Engineer: The target is a bacterial antibiotic biosynthesis monooxygenase: MYGLIGKMRATRGQRDAMMDVLLASTGAMPGCLSYIIATDPADADAIWVTEVWTDQASHKASLQLPEVQAAIAKARPIIAGFEFQVETHPVGGFGLPAPEKGS

The starting binder is a nanobody: QVQLVETGGGLVQPGGSLRLSCTASGFPEQPIYLNWVRQAPGKGLEWLSSIFVYFGFTTYADSVKGRFTISRDNAKNTLYLQMNSLQPDDTAVYFCAREVRSDDGDTRYYWGQGTQVTVSS

Folding the sequences together gives this model.
Amino acid sequence: MYGLIGKMRATRGQRDAMMDVLLASTGAMPGCLSYIIATDPADADAIWVTEVWTDQASHKASLQLPEVQAAIAKARPIIAGFEFQVETHPVGGFGLPAPEKGS
Amino acid sequence: QVQLVETGGGLVQPGGSLRLSCTASGFPEQPIYLNWVRQAPGKGLEWLSSIFVYFGFTTYADSVKGRFTISRDNAKNTLYLQMNSLQPDDTAVYFCAREVRSDDGDTRYYWGQGTQVTVSS
Repeated sequence: MYGLIGKMRATRGQRDAMMDVLLASTGAMPGCLSYIIATDPADADAIWVTEVWTDQASHKASLQLPEVQAAIAKARPIIAGFEFQVETHPVGGFGLPAPEKGS
Repeated sequence: QVQLVETGGGLVQPGGSLRLSCTASGFPEQPIYLNWVRQAPGKGLEWLSSIFVYFGFTTYADSVKGRFTISRDNAKNTLYLQMNSLQPDDTAVYFCAREVRSDDGDTRYYWGQGTQVTVSS
């Protein structure tokens, strides 16, 4: 599994608008296992996005979906920055497929 | 003082390759988008390729897809354009461009001075 954890900052007062754009684009994405959008309780302009995909290729393919491209275009003018970006290798967890034995 | 400097242009034969570099310095803000754009003699600006800084999502104009590759090296604060299979109509001044946005939503675009690429026999 391929994981992404990111924190992005909206322009002042635009966090709710950015969440609405991102939530509207959470329709079926082939290979997406989890896609969670959360507010930062300590920063009124910050949003966390946590993603789990079957593989990196599925994530890359999702970026070509028209609805994903439209969401990026709508969010772009209200993004002020990216404060945290990390790739992970998820091994399982509640709500995810059972992990394969051996690692 | 903020600065973008393109290098790597020059004269190349048809079918050849070049790698352009754009080094950024003095920017306090993180970029939102990084771009390559060109201007052929007597023509307008043509967008070629972009990196969206969030996880490095890349896009290409149809005219260069498959021949050009955009990349960046964050440690060197440098944007690259690898250009393969160059043809005479790729002759242009090539610019890098940096999009930044303030917390107040003010968008600023910064441009380098450009580097000349000439594709000729």

What does the site look like?

Analyst: Target strands supply Met8, Phe82 and Gln85, helices supply Leu63, Ile72 and Arg76, and loops add Thr11, Arg12 and Ile79. Numbering runs sequentially along each chain, without an antibody scheme. All structures and outcomes here are computed rather than measured, so real binding may differ.

Engineer: The first trial changes binder Tyr33 to Asp, in CDR1, where the ring rests against target Arg76. What happens?

Analyst: The replacement is predicted to be neutral, so the starting design remains the baseline. Asp33 forms a salt bridge with target Arg76, perhaps offset by contacts lost at binder Phe57 and Arg101.

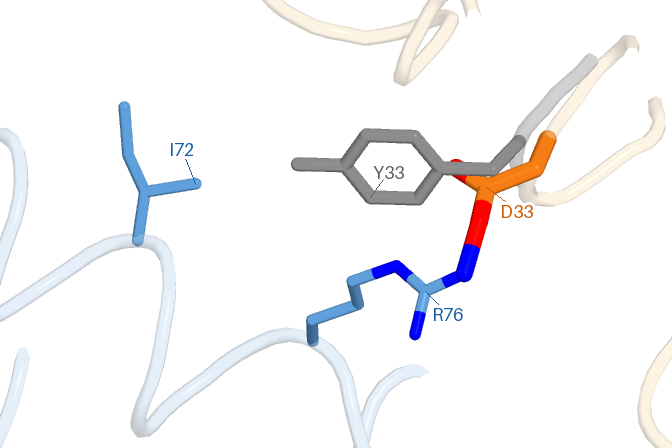
Tyr33 to Asp, with the old side chain gray, the new one orange, and target Ile72 and Arg76 blue. These views use one predicted model apiece and draw its polar contacts as dashes; some don't hold up in repeat predictions, and the text doesn't count them.

Engineer: What about Tyr33 to Phe, with Asp103 to Lys and Gly105 to Arg in CDR3? Asp103 shares a backbone hydrogen bond with target Arg12, and Gly105 grazes target Thr11.

Analyst: Together they are predicted to be deleterious, with no reliable placement. Added positive charge near target Arg12 may contribute.

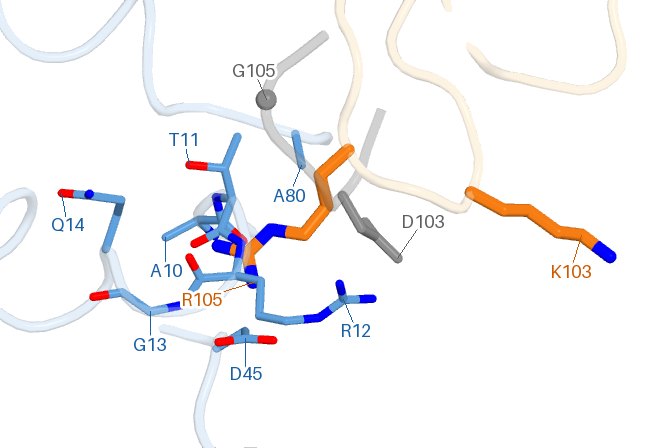
Asp103 to Lys and Gly105 to Arg, overlaid on the baseline pose near target Thr11 and Arg12.

Engineer: In CDR2, Tyr54 lies against target Gly6, Met8, Phe82 and Gln85, and Phe57 against target Leu63 and Ile72. How do Tyr54 to Ala and Phe57 to Tyr fare?

Analyst: This pair is predicted to be deleterious. The pose is uncertain, but alanine plausibly leaves the target strands uncovered.

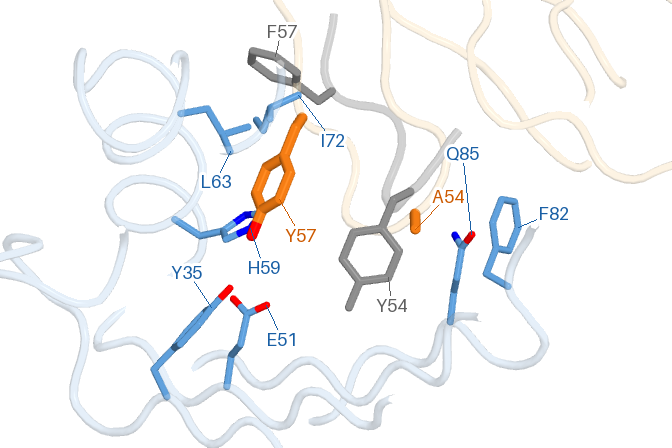
Tyr54 to Ala and Phe57 to Tyr, near target Leu63, Ile72 and Phe82.

Engineer: Suppose that pair comes with Pro31 to Thr, where CDR1 brushes target Phe82?

Analyst: The prediction is again deleterious, without a dependable pose. Threonine does not appear to rescue the pair.

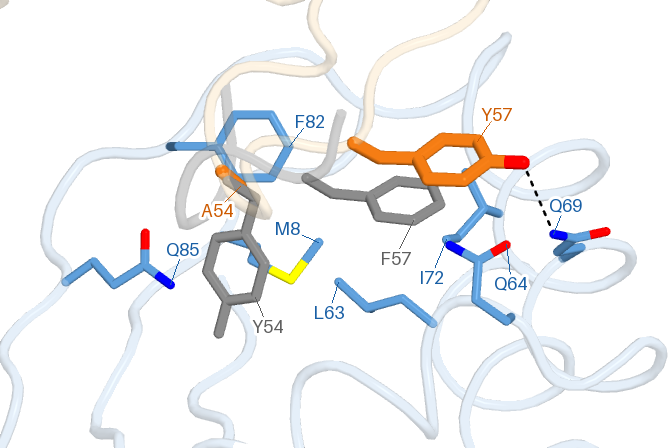
Tyr54 to Ala and Phe57 to Tyr, with target Met8, Leu63 and Phe82.

Engineer: And Tyr33 to Arg alone, at the contact with target Arg76?

Analyst: That is predicted to be strongly deleterious. No clear pose emerges, and repulsion between the arginines is a likely cause.

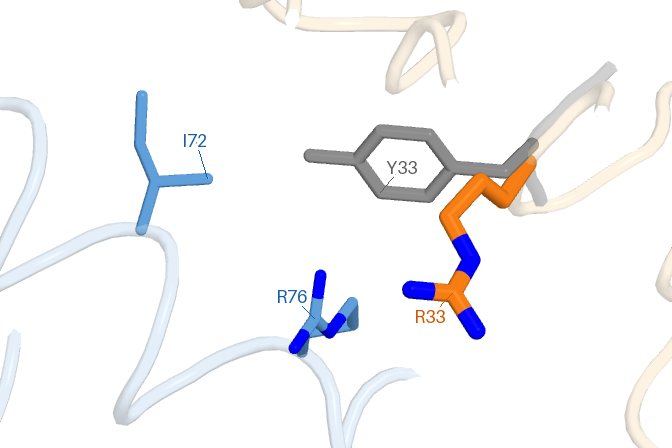
Tyr33 to Arg, beside target Ile72 and Arg76.

Engineer: Binder Phe55 touches target Leu4 and Gln85, with a backbone hydrogen bond to the latter. Binder Glu99 makes a salt bridge with target Arg76. What of Phe55 to Gly with Glu99 to Gln?

Analyst: A strongly deleterious effect is predicted, and the placement is unresolved. Losing the ring, the charge or both could be responsible.

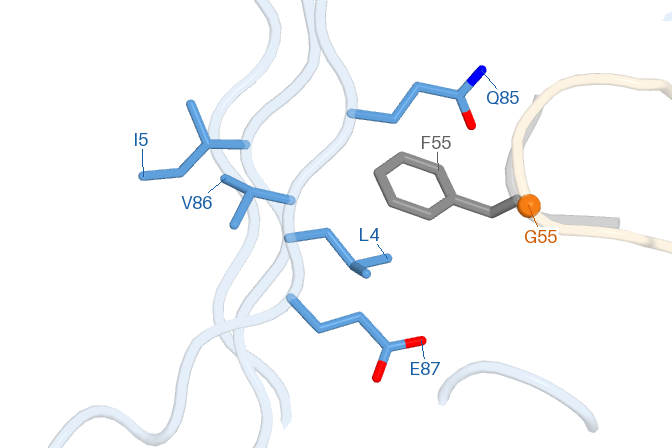
Phe55 to Gly, overlaid on the baseline pose near target Leu4 and Gln85.

Engineer: What about Tyr54 to Trp over the target strands, with Asp103 to Tyr at the backbone bond to target Arg12?

Analyst: This trial is predicted to be beneficial and becomes the baseline. Trp54 keeps the old contacts and adds target Lys7 and Val49. Tyr103 retains the backbone bond, lies against target Thr11, Arg12 and Asp45, and hydrogen bonds to that aspartate. Both larger side chains seem to cover more surface, though this trial cannot divide the credit.

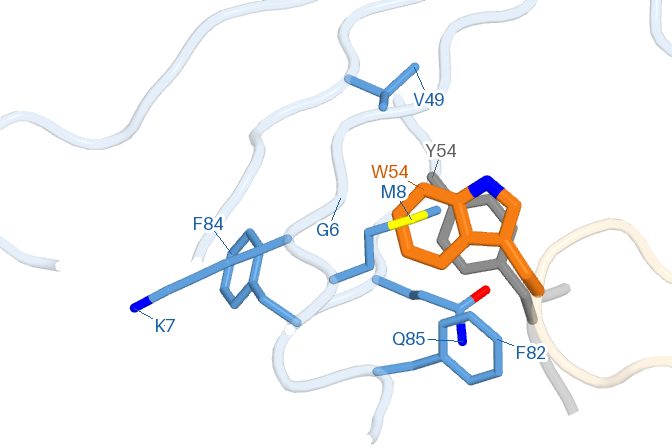
Tyr54 to Trp, among target Lys7, Met8, Val49 and Phe82.

Engineer: Next come Phe57 to His, against target Leu63 and Ile72, and Ser102 to Leu, where CDR3 skims target Thr11 and Ala80.

Analyst: They are predicted to be strongly deleterious, leaving no trustworthy pose. Histidine may be too polar for that hydrophobic patch, or leucine may crowd the target loops.

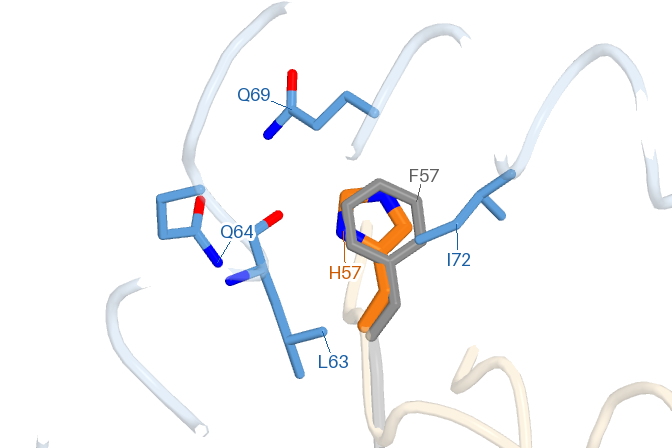
Phe57 to His, near target Leu63 and Ile72.

Engineer: How does Tyr33 to Trp fare against target Arg76?

Analyst: It is predicted to be deleterious. Tryptophan still rests on that arginine, so the contacts do not explain the result.

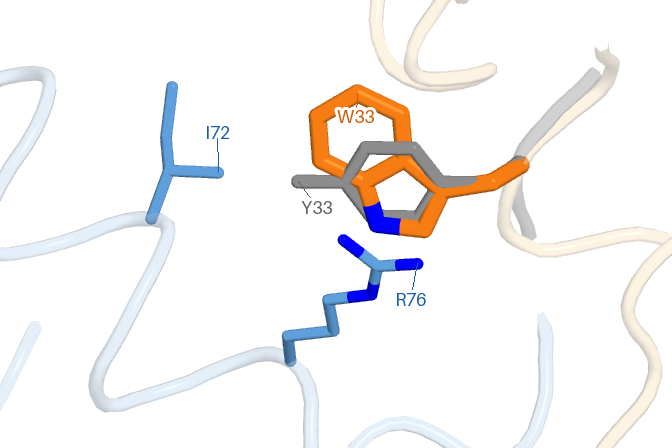
Tyr33 to Trp, beside target Ile72 and Arg76.

Engineer: And Tyr33 to Ser with Trp54 to Ala, changing the rings on target Arg76 and the strands?

Analyst: The prediction is strongly deleterious, with the binder's position uncertain. Two small side chains probably leave too much packing unfilled.

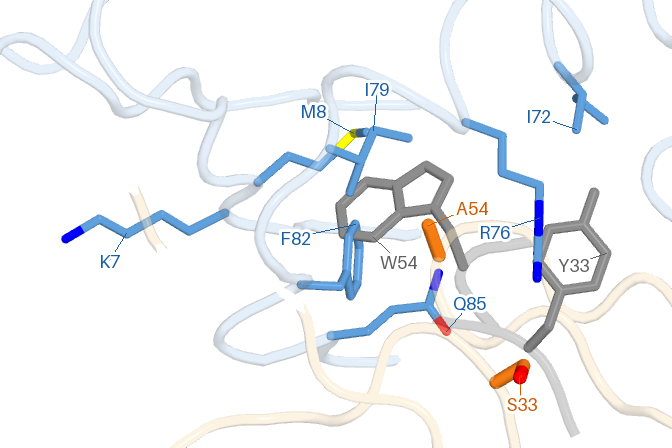
Trp54 to Ala and Tyr33 to Ser, with target Met8, Arg76 and Phe82.

Engineer: Consider Trp54 to Glu, Phe55 to Asn and Arg101 to Gln. Trp54 covers the strands, while Phe55 here only brushes target Glu51 and His59. Arg101 touches target Thr11 and Pro77 and hydrogen bonds to the target backbone at Arg76 and Ile79.

Analyst: This combination is predicted to be strongly deleterious and gives no settled pose. A charge on the hydrophobic strand surface could be costly, as could losing arginine's reach.

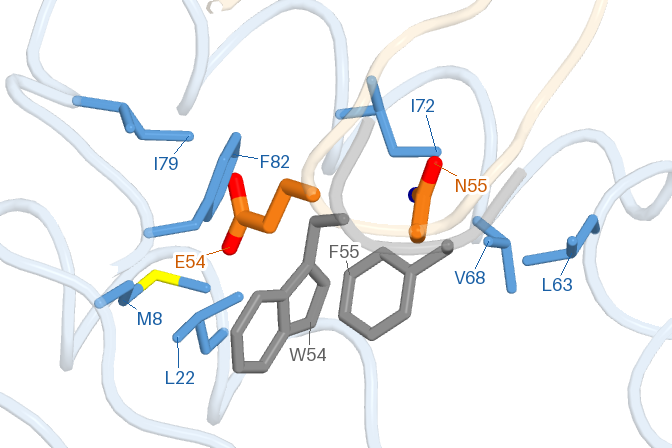
Trp54 to Glu and Phe55 to Asn, overlaid on the baseline pose near target Met8, Ile72 and Phe82.

Engineer: What does Tyr103 to Ser do, given the ring's contacts with target Thr11, Arg12 and Asp45?

Analyst: It is predicted to be neutral, and the baseline keeps tyrosine. Serine preserves only the backbone bond to target Arg12. The ring therefore seems dispensable, which points to Trp54 as the likelier source of the earlier gain.

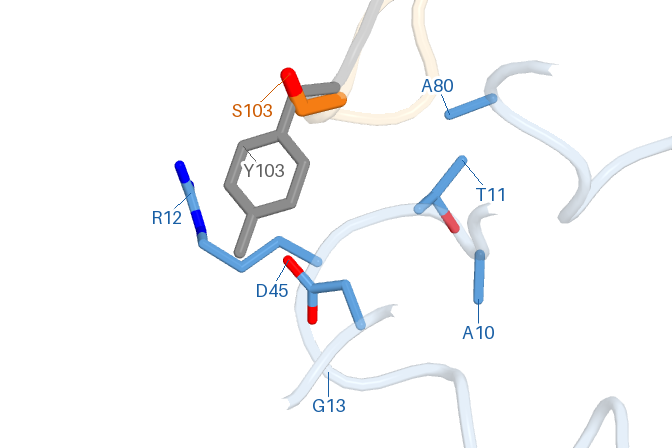
Tyr103 to Ser, near target Thr11, Arg12 and Asp45.

Engineer: Gly56 in CDR2 has no consistent target contact. What about Gly56 to Asn?

Analyst: The replacement is predicted to be beneficial and joins the baseline. Asparagine has no consistent contact either, so any explanation, such as a steadier loop, is conjecture.

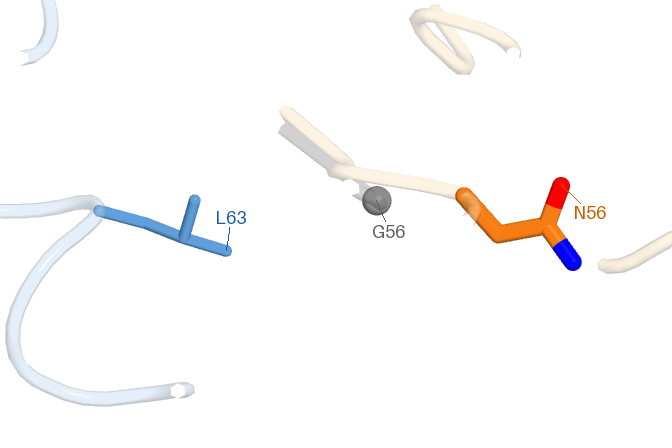
Gly56 to Asn, with target Leu63.

Engineer: Now take Glu29 to Ser, at a CDR1 position without lasting target contact, and Tyr33 to Ser, at target Arg76.

Analyst: The pair is predicted to be deleterious. Ser33 scarcely reaches the arginine, and the backbone bond to target Gln85 shifts from binder Phe55 to Trp54. Lost packing, including binder Phe52 against target Phe82, may outweigh the new contacts.

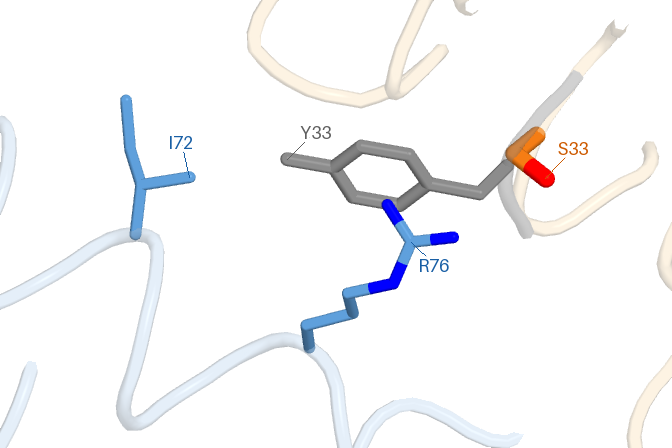
Tyr33 to Ser, beside target Ile72 and Arg76.

Engineer: What about Trp54 to His on the strands, Arg101 to Val by target Pro77, and Tyr103 to Gln by target Arg12?

Analyst: These are predicted to be strongly deleterious, with no reliable arrangement. Since position 103 tolerates serine, the smaller ring at 54 or the loss of Arg101's hydrogen bonds seems the likelier cause.

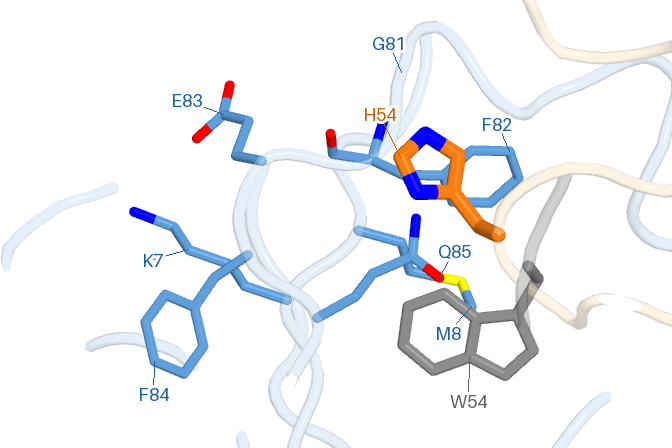
Trp54 to His, overlaid on the baseline pose near target Met8, Phe82 and Gln85.

Engineer: Another trial combines Tyr33 to Ser, Phe52 to Leu and Thr58 to Ile. Tyr33 meets target Arg76. In CDR2, Phe52 touches target Ile72, Ile79 and Phe82, and Thr58 has no regular partner.

Analyst: This set is predicted to be beneficial and becomes the baseline. Leu52 lies against target Arg76, which Ser33 only grazes. Binder Phe55 leaves target Leu4 and Gln85 for Leu22, while binder Trp54 takes over the backbone bond. Smaller side chains may let CDR2 repack, but no single replacement can take the credit.

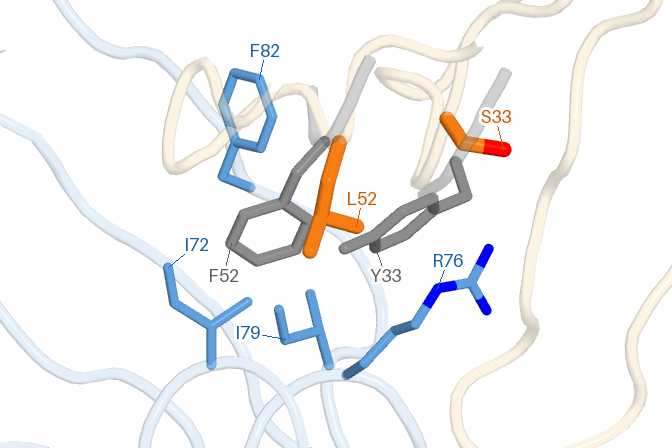
Phe52 to Leu and Tyr33 to Ser, with target Ile72, Arg76, Ile79 and Phe82.

Engineer: And Tyr103 to Asn with Asp104 to Lys? The tyrosine touches target Thr11, Arg12 and Asp45, and Asp104 forms a salt bridge with that arginine.

Analyst: The predicted effect is neutral, so the baseline stands. Asn103 keeps the backbone bond, while Lys104 hardly meets target Arg12, suggesting that this salt bridge matters little.

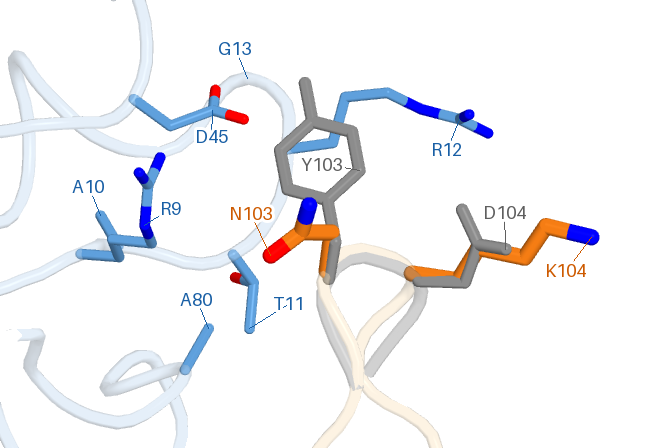
Tyr103 to Asn and Asp104 to Lys, near target Thr11, Arg12 and Asp45.

Engineer: Which design comes out best overall?

Analyst: It carries Tyr33 to Ser, Phe52 to Leu, Tyr54 to Trp, Gly56 to Asn, Thr58 to Ile and Asp103 to Tyr: QVQLVETGGGLVQPGGSLRLSCTASGFPEQPISLNWVRQAPGKGLEWLSSILVWFNFITYADSVKGRFTISRDNAKNTLYLQMNSLQPDDTAVYFCAREVRSYDGDTRYYWGQGTQVTVSS

It is predicted to be far better than the start, with moderate confidence in its interface.

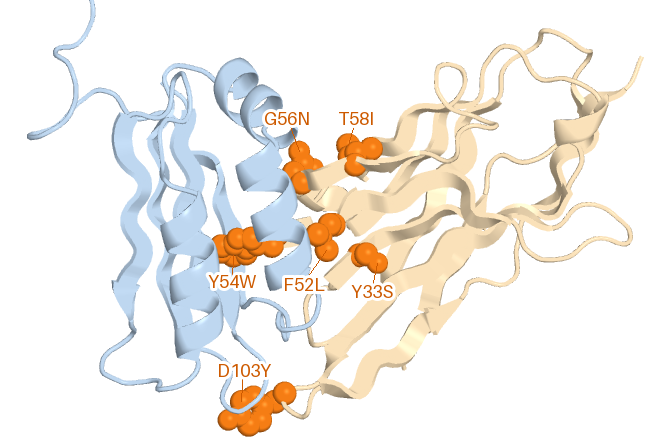
The final complex, with the target pale blue, the binder pale orange and changed side chains as orange spheres.

Engineer: What does this target want from a binder?

Analyst: The predictions favor a large aromatic at binder position 54, over target Met8 and Phe82, and hydrophobic rings at 55 and 57 against the target helices. Around target Arg76, the favored design uses Leu52 for packing, Glu99 for a salt bridge and Arg101 for hydrogen bonds to the target backbone, although none is tested alone. Asn56 is favored, as is Ser33 in company with Leu52 and Ile58.

At binder position 103, the backbone bond to target Arg12 persists with several side chains. The predictions disfavor arginine or tryptophan at 33, and combinations that make 54, 55 or 57 small or polar.